# Side-chain swaps in a nanobody against an HPF/RaiA family protein

A histidine on one strand of the target touches every CDR loop of the starting nanobody. The target is an HPF/RaiA family ribosome-associated protein from Gammaproteobacteria, possibly a single domain of it. All structures and binding effects here are predicted by computation, not measured in a laboratory.

Target sequence: MHIEINAADGVERSAALDDHIRERLERVERHHGNRLTQIIVHLKDTNARKGGVDKLCGMEARPTGLDPISVHAVDTDIYLAVRDASEKLDRAIEHRLGRQAAGQ

Starting nanobody: QVQLVESGGGLVRTGGSLRLSCAASGSGAGILLVKWYRQAPGLQREWIATIAFNGKKEYASSVEGRFTGSRENEETVYLYLNNLEPEDTAVYYCEVTVARGMATYWGQGTQVTVSS

Here is the predicted structure of the unmutated complex.
Amino acid sequence: MHIEINAADGVERSAALDDHIRERLERVERHHGNRLTQIIVHLKDTNARKGGVDKLCGMEARPTGLDPISVHAVDTDIYLAVRDASEKLDRAIEHRLGRQAAGQ
Amino acid sequence: QVQLVESGGGLVRTGGSLRLSCAASGSGAGILLVKWYRQAPGLQREWIATIAFNGKKEYASSVEGRFTGSRENEETVYLYLNNLEPEDTAVYYCEVTVARGMATYWGQGTQVTVSS
């Protein structure tokens, strides 16, 4: 399973952030990695002038031969946005692929 | 491809109201974030509102209390412009971040003209 990380303007990409993303996706890979070709991670800093939404994290899983599964999270802390998106992704994949049952 | 359509502009008297809409259509067009901007003639584009999918909303001080954003559904966001003043005359733009690939799109703009 390949992980692609795309950071938009306003998000500083670092080794620490990359490591955090890969660590948070370990559960997804362990649970579903044999049915996925790729996970694409998108990070964006929203330029909110009076507070509020600061960081968006989107994650797209690409199951072999099926439409992509997308989830999103927002937080003032990019590390928390990544954590929340990864947890949503794990549940969304289980919901989509678990209902299809293994051996279909 | 996502297509973005802005509408709802027009001519209104001072004290009047308008509802702008920003609608994204096409495969994967779910709206995550809308930023509203406006540009008066000869001035720089000004941020005025942000509406996020989680319900958080922010407004520039120049419009706070008069403008209200709301998310109608995954594809449509409204901006309610109340108690309009001549200085609100501008082209209004929405910048939309959609779910597919977190791609960002700009509308072509809609004219709002407030007469005294």

The histidine is H72. Numbering is sequential along each chain and follows no antibody scheme. Swaps are always in the binder, and each variant is compared with its parent, the best design so far.

## 1. L32S and T104I

L32 in CDR1 rests on target H72, and T104 in CDR3 hydrogen-bonds to target K44. If we introduce L32S and T104I, the prediction is looser binding. No reliable pose emerges. Serine offers less nonpolar surface and isoleucine has no hydroxyl, so either could be responsible.

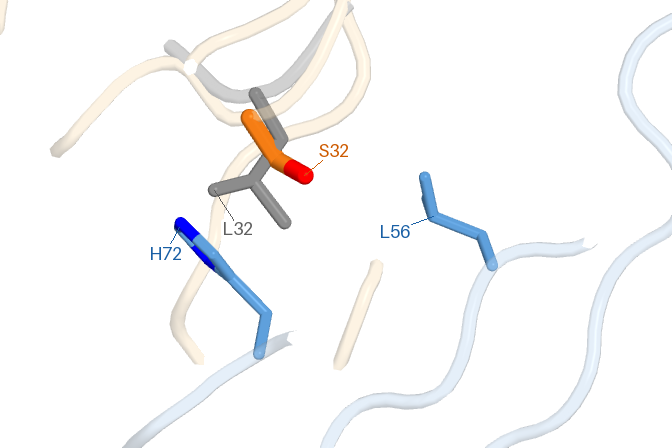
L32S beside target L56 and H72, with the old side chain gray, the new one orange and target residues blue. Here and below, any dashes link polar atoms that lie close in one sampled model; the description keeps to bonds found in a majority of the models.

## 2. K35L and G101R

K35 in CDR1 lies against target T46, while G101 in CDR3 only grazes target H42. Together, K35L and G101R appear beneficial to predicted binding, and this variant becomes the parent.

L35 packs against target A48, R101 finds no lasting partner, and binder M102 gains contact with target L43. Hydrogen bonds from binder E58 to the target G52 backbone and from binder T97 to target K44 disappear. Removing a positive charge near the target's K44 may help, but neither swap is tested alone.

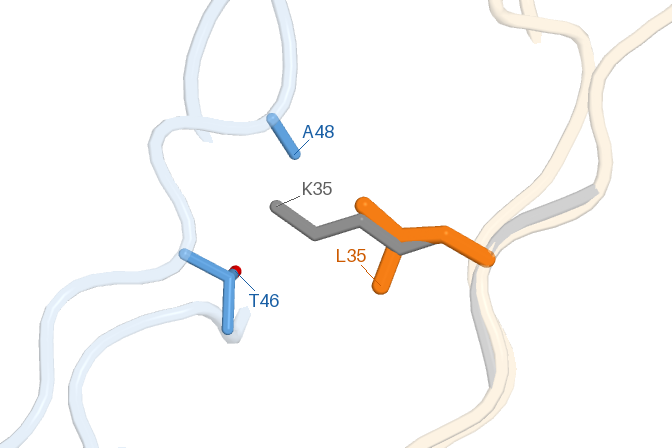
K35L with target T46 and A48, the old binder overlaid on the new pose.

## 3. L33R and M102R

L33 in CDR1 touches target T46. M102 in CDR3 lies across target H42, L43, K44, L56 and H72, and its backbone hydrogen-bonds to that lysine. With L33R and M102R in place, predicted binding is much weaker than for the parent. The complex cannot be modelled with confidence. Both swaps bring positive charge toward target K44 and replace nonpolar packing, which probably suits this surface poorly.

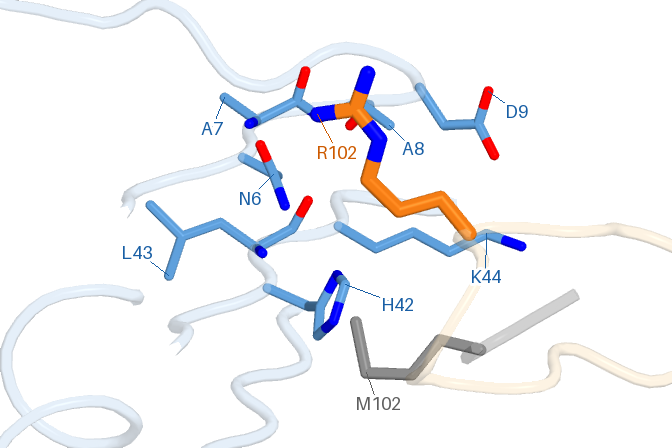
M102R near target H42, L43, K44 and residues N6 to D9, with the variant overlaid on the parent's pose.

## 4. M102F

This swap changes only the methionine that spans the target strands from H42 to H72. If we introduce M102F, we see far looser predicted binding. No dependable pose is found. Phenylalanine is still nonpolar, so its broad, rigid ring is the likely difficulty.

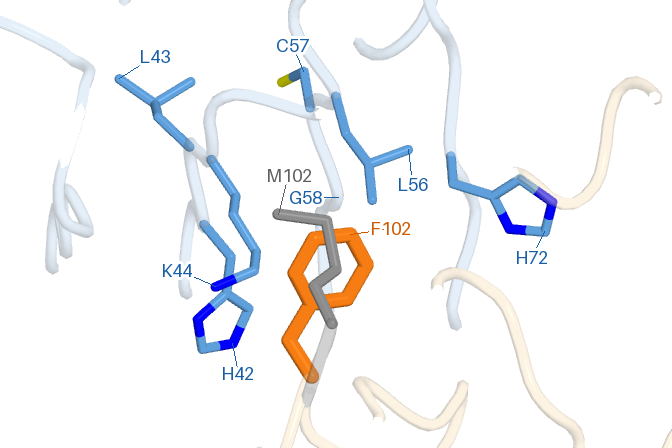
M102F among target H42, L43, K44, L56, C57, G58 and H72.

## 5. F53I

F53 in CDR2 covers target H72, A73 and V74. F53I appears detrimental to predicted binding. The variant's placement is uncertain. A flat ring can lie along this strand, whereas the shorter, branched isoleucine probably covers less of it.

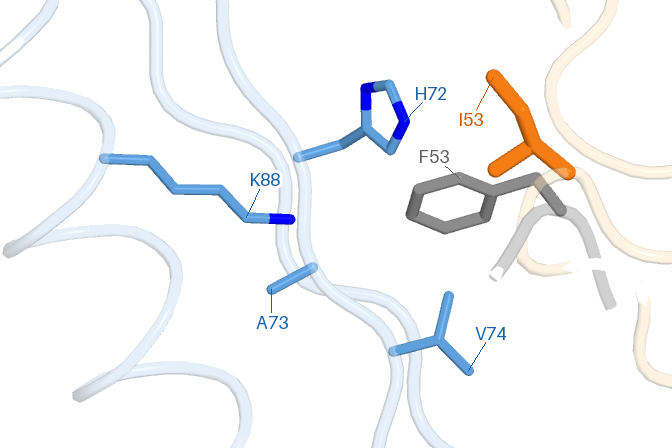
F53I beside target H72, A73, V74 and K88.

## 6. M102L

The parent still has M102 against target H42, L43, K44, L56 and H72. With M102L in place, predicted binding is much stronger than for the parent, and the swap is carried forward.

L102 keeps these partners except H72, although the backbone hydrogen bond to target K44 is no longer seen. Elsewhere, binder L33 reaches target D54, R101 settles against target H42, and the A99 backbone hydrogen-bonds to target H72. Leucine may be compact enough to fit where phenylalanine does not, letting CDR3 sit more closely.

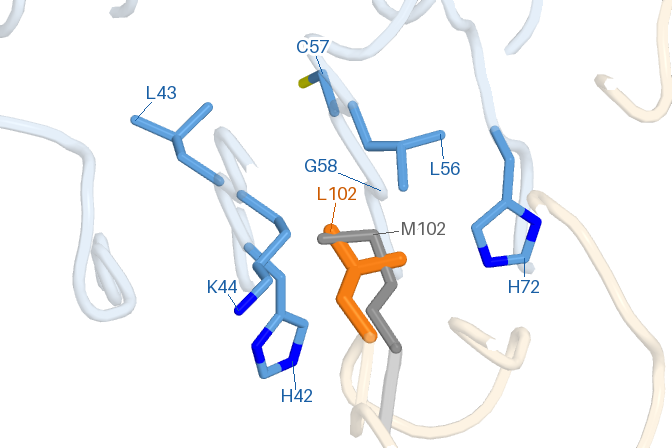
M102L among target H42, L43, K44, L56, C57, G58 and H72.

## 7. G30R and K56A

G30 in CDR1 has no consistent target contact, and K56 in CDR2 leans on target V53. If we introduce G30R and K56A, the computed result is tighter binding, so both pass into the parent.

R30 hydrogen-bonds to target H72, A56 retains the contact with target V53, and binder L102 no longer packs against target K44. The added hydrogen bond and the removal of a charge beside a valine are both plausible contributors.

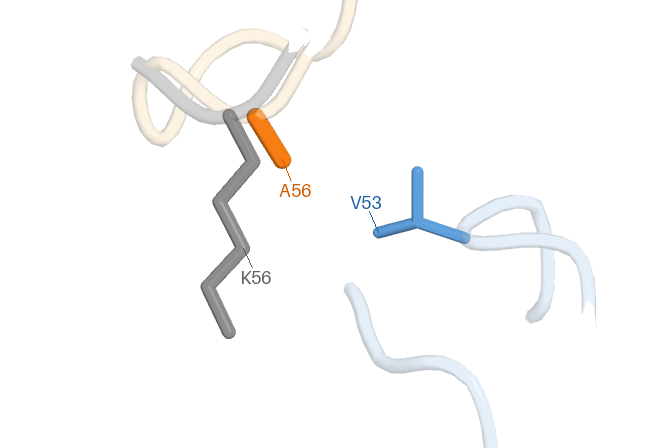
K56A next to target V53.

## 8. E95P

In the current parent, E95 in CDR3 forms a salt bridge with target K44. E95P appears highly detrimental to predicted binding. No trustworthy pose results. Proline removes the counter-charge and also a backbone NH, so lost charge pairing and a distorted CDR3 base are both possible causes.

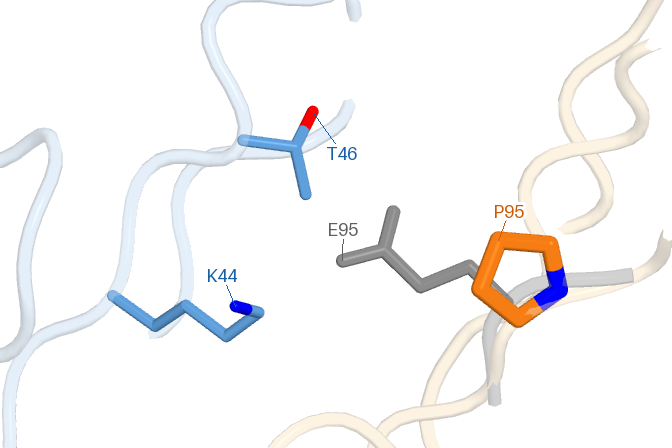
E95P near target K44 and T46, with the variant overlaid on the parent's pose.

## 9. N54M and E58Y

In CDR2, N54 touches target V74. E58 forms a salt bridge with target R49, packs against G52 and V53 of the same target loop, and hydrogen-bonds to the V53 backbone. With N54M and E58Y in place, modelled binding is much weaker than for the parent. The pose is unresolved. Tyrosine cannot supply the negative charge, though the longer methionine may also interfere.

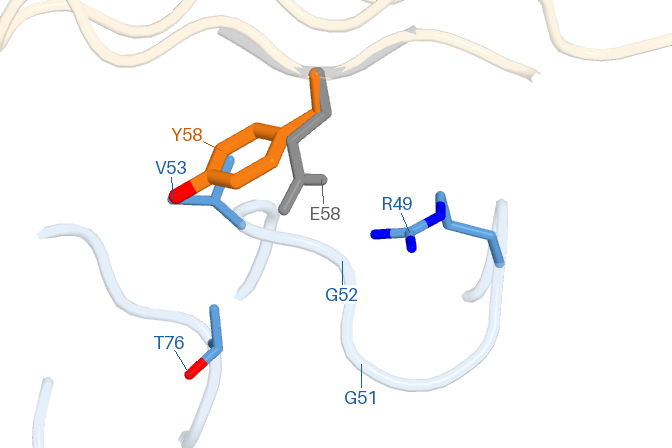
E58Y near target R49, G51, G52, V53 and T76, with the variant overlaid on the parent's pose.

## 10. L33W and N54D

L33 now sits against target D54 and L56, and N54 against target V74. If we introduce L33W and N54D, we see far looser predicted binding. The nanobody cannot be placed reliably. Tryptophan may crowd the leucine's site, and aspartate puts a charge beside a nonpolar valine, but their effects cannot be separated.

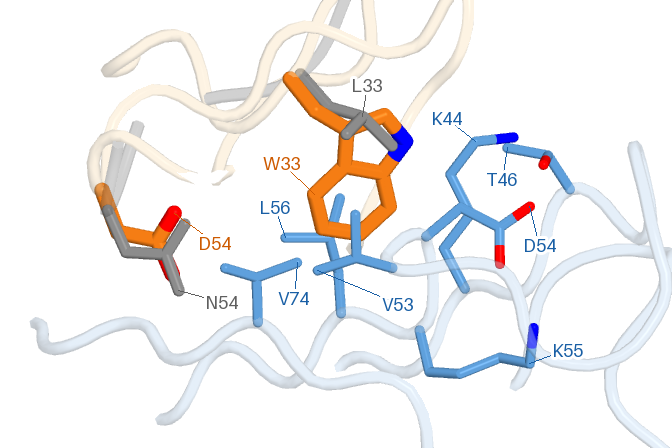
L33W and N54D near target K44, T46, V53 to L56 and V74, with the variant overlaid on the parent's pose.

## 11. A52P

A52 in CDR2 packs against target V74. A52P appears strongly detrimental to computed binding. P52 only brushes that valine, binder N54 loses it, and binder A56 leaves target V53, although L102 regains target K44. Losses along CDR2 suggest that proline reshapes the loop.

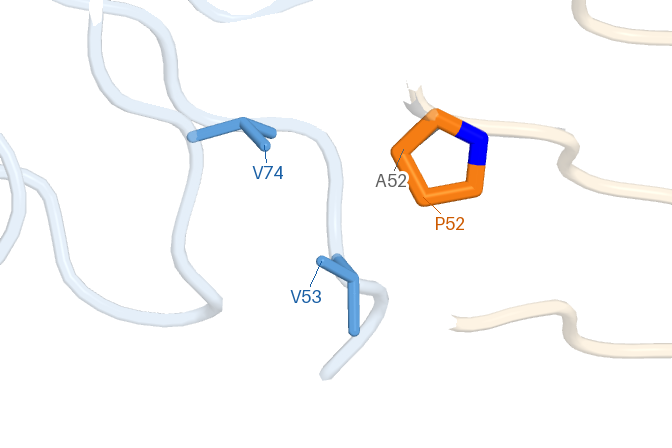
A52P with target V53 and V74.

## 12. F53I and A99T

F53 lies along target H72, A73 and V74, and the backbone of A99 in CDR3 hydrogen-bonds to target H72. With F53I and A99T in place, predicted binding is weaker than for the parent.

I53 retains only a glancing contact with target V74, while T99 keeps the hydrogen bond and adds packing on target H72. Binder N54 gains a hydrogen bond to the target V74 backbone, L102 reaches target K44 and C57, and T97 loses target K44. As in variant 5, the missing ring is the likely cause.

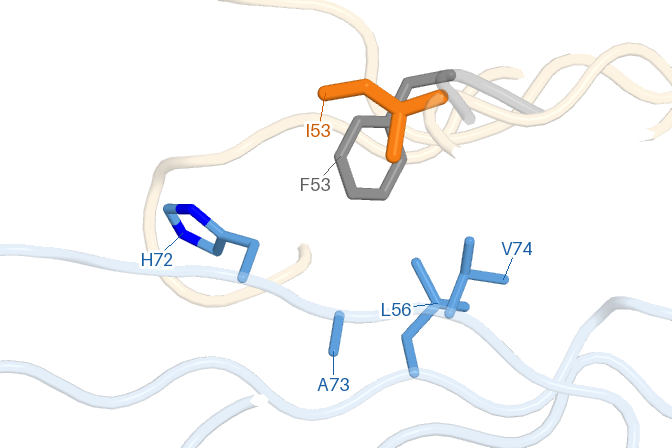
F53I with target L56, H72, A73 and V74.

## 13. L32I and A56V

L32 touches target L56 and H72, and binder A56 touches target V53. If we introduce L32I and A56V, the prediction is much looser binding. Both new residues keep the same partners, so the contacts do not explain the drop. Each branches close to the backbone, which might strain its loop.

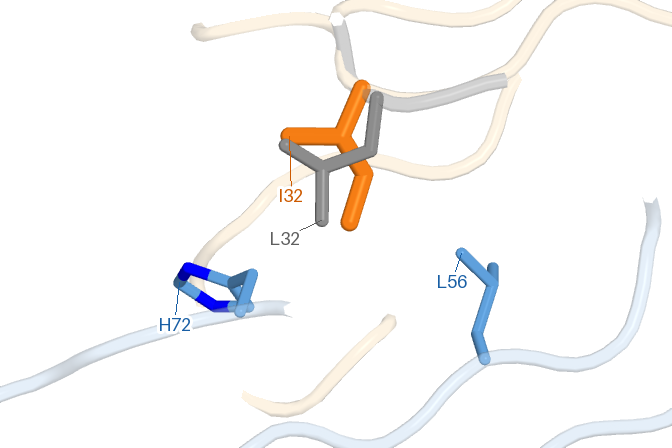
L32I beside target L56 and H72.

## 14. L33I and E58Q

L33 packs against target D54 and L56, while E58 pairs with target R49 and lies against G52 and V53 in that loop. L33I with E58Q appears detrimental to predicted binding.

I33 keeps the leucine's partners. Q58 preserves contact with target G52 and the hydrogen bond to the target V53 backbone, but loses the salt bridge and the packing on that valine. The missing charge is a reasonable explanation, though L33I may contribute.

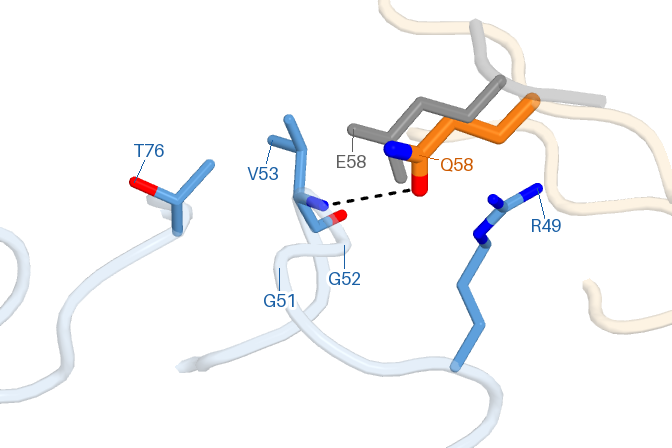
E58Q with target R49, G51, G52, V53 and T76.

## 15. L102N and T104L

L102 rests on target H42, L43 and L56, while T104 both packs against and hydrogen-bonds to target K44. With L102N and T104L in place, computed binding is far weaker than for the parent. No convincing pose is obtained. The pair puts a polar amide on a largely nonpolar patch and removes a hydroxyl from beside the lysine, and either could be costly.

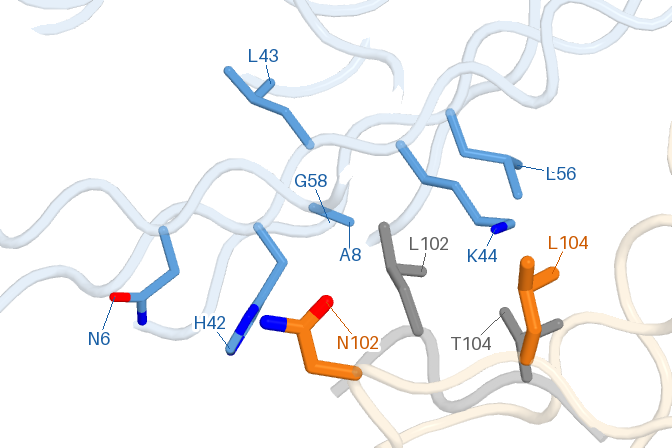
L102N and T104L near target N6, A8, H42, L43, K44, L56 and G58, with the variant overlaid on the parent's pose.

## 16. N54W

N54 in CDR2 sits against target V74. If we introduce N54W, we see far looser predicted binding. The pose is again uncertain. The large indole may not fit, or the CDR2 turn may depend on asparagine, an idea also consistent with the methionine and aspartate variants.

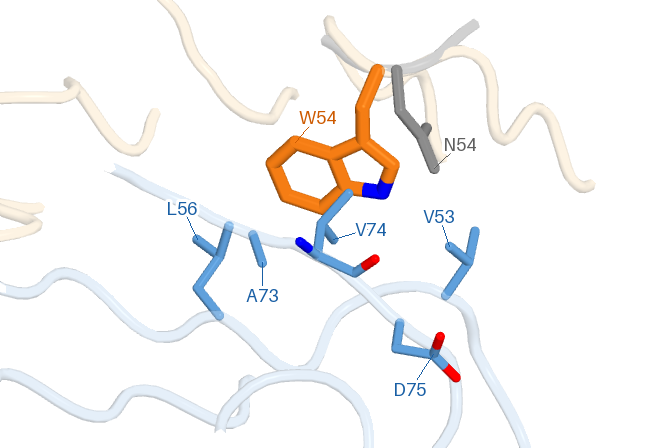
N54W near target V53, L56, A73, V74 and D75, with the variant overlaid on the parent's pose.

## The best design

Variant 7 is the best overall, carrying G30R, K35L, K56A, G101R and M102L. Its interface is modelled with confidence, and its predicted binding is much stronger than that of the starting nanobody.

Final sequence: QVQLVESGGGLVRTGGSLRLSCAASGSGARILLVLWYRQAPGLQREWIATIAFNGAKEYASSVEGRFTGSRENEETVYLYLNNLEPEDTAVYYCEVTVARRLATYWGQGTQVTVSS

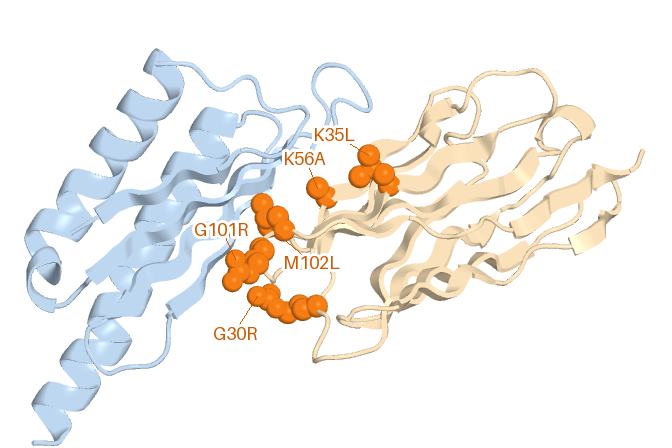
The final complex, with the target pale blue, the binder pale orange and side chains that differ from the start as orange spheres.

## What the target wants from a binder

The predictions favor a compact aliphatic side chain at binder position 102, against target H42, L43 and L56, and leucine there is the only gain isolated by a single swap. They also favor the F53 ring along target H72 to V74, with A52 and N54 beside it and leucines at binder positions 32 and 33.

Around this packing, the models favor acidic partners for the target's basic residues: binder E95, supported by the T104 hydroxyl, for K44, and binder E58 for R49. Support for E58, T104, L32 and L33 comes only from paired swaps. R30, L35, A56 and R101 likewise arrive in pairs, and R101 lies close to the like charge of target R62.

The predictions disfavor proline at binder positions 52 and 95, isoleucine at 53, and large rings at 54 and 102. With less certainty, they also argue against charged or polar side chains at 102, arginine or tryptophan at 33, and the pairing of I32 with V56.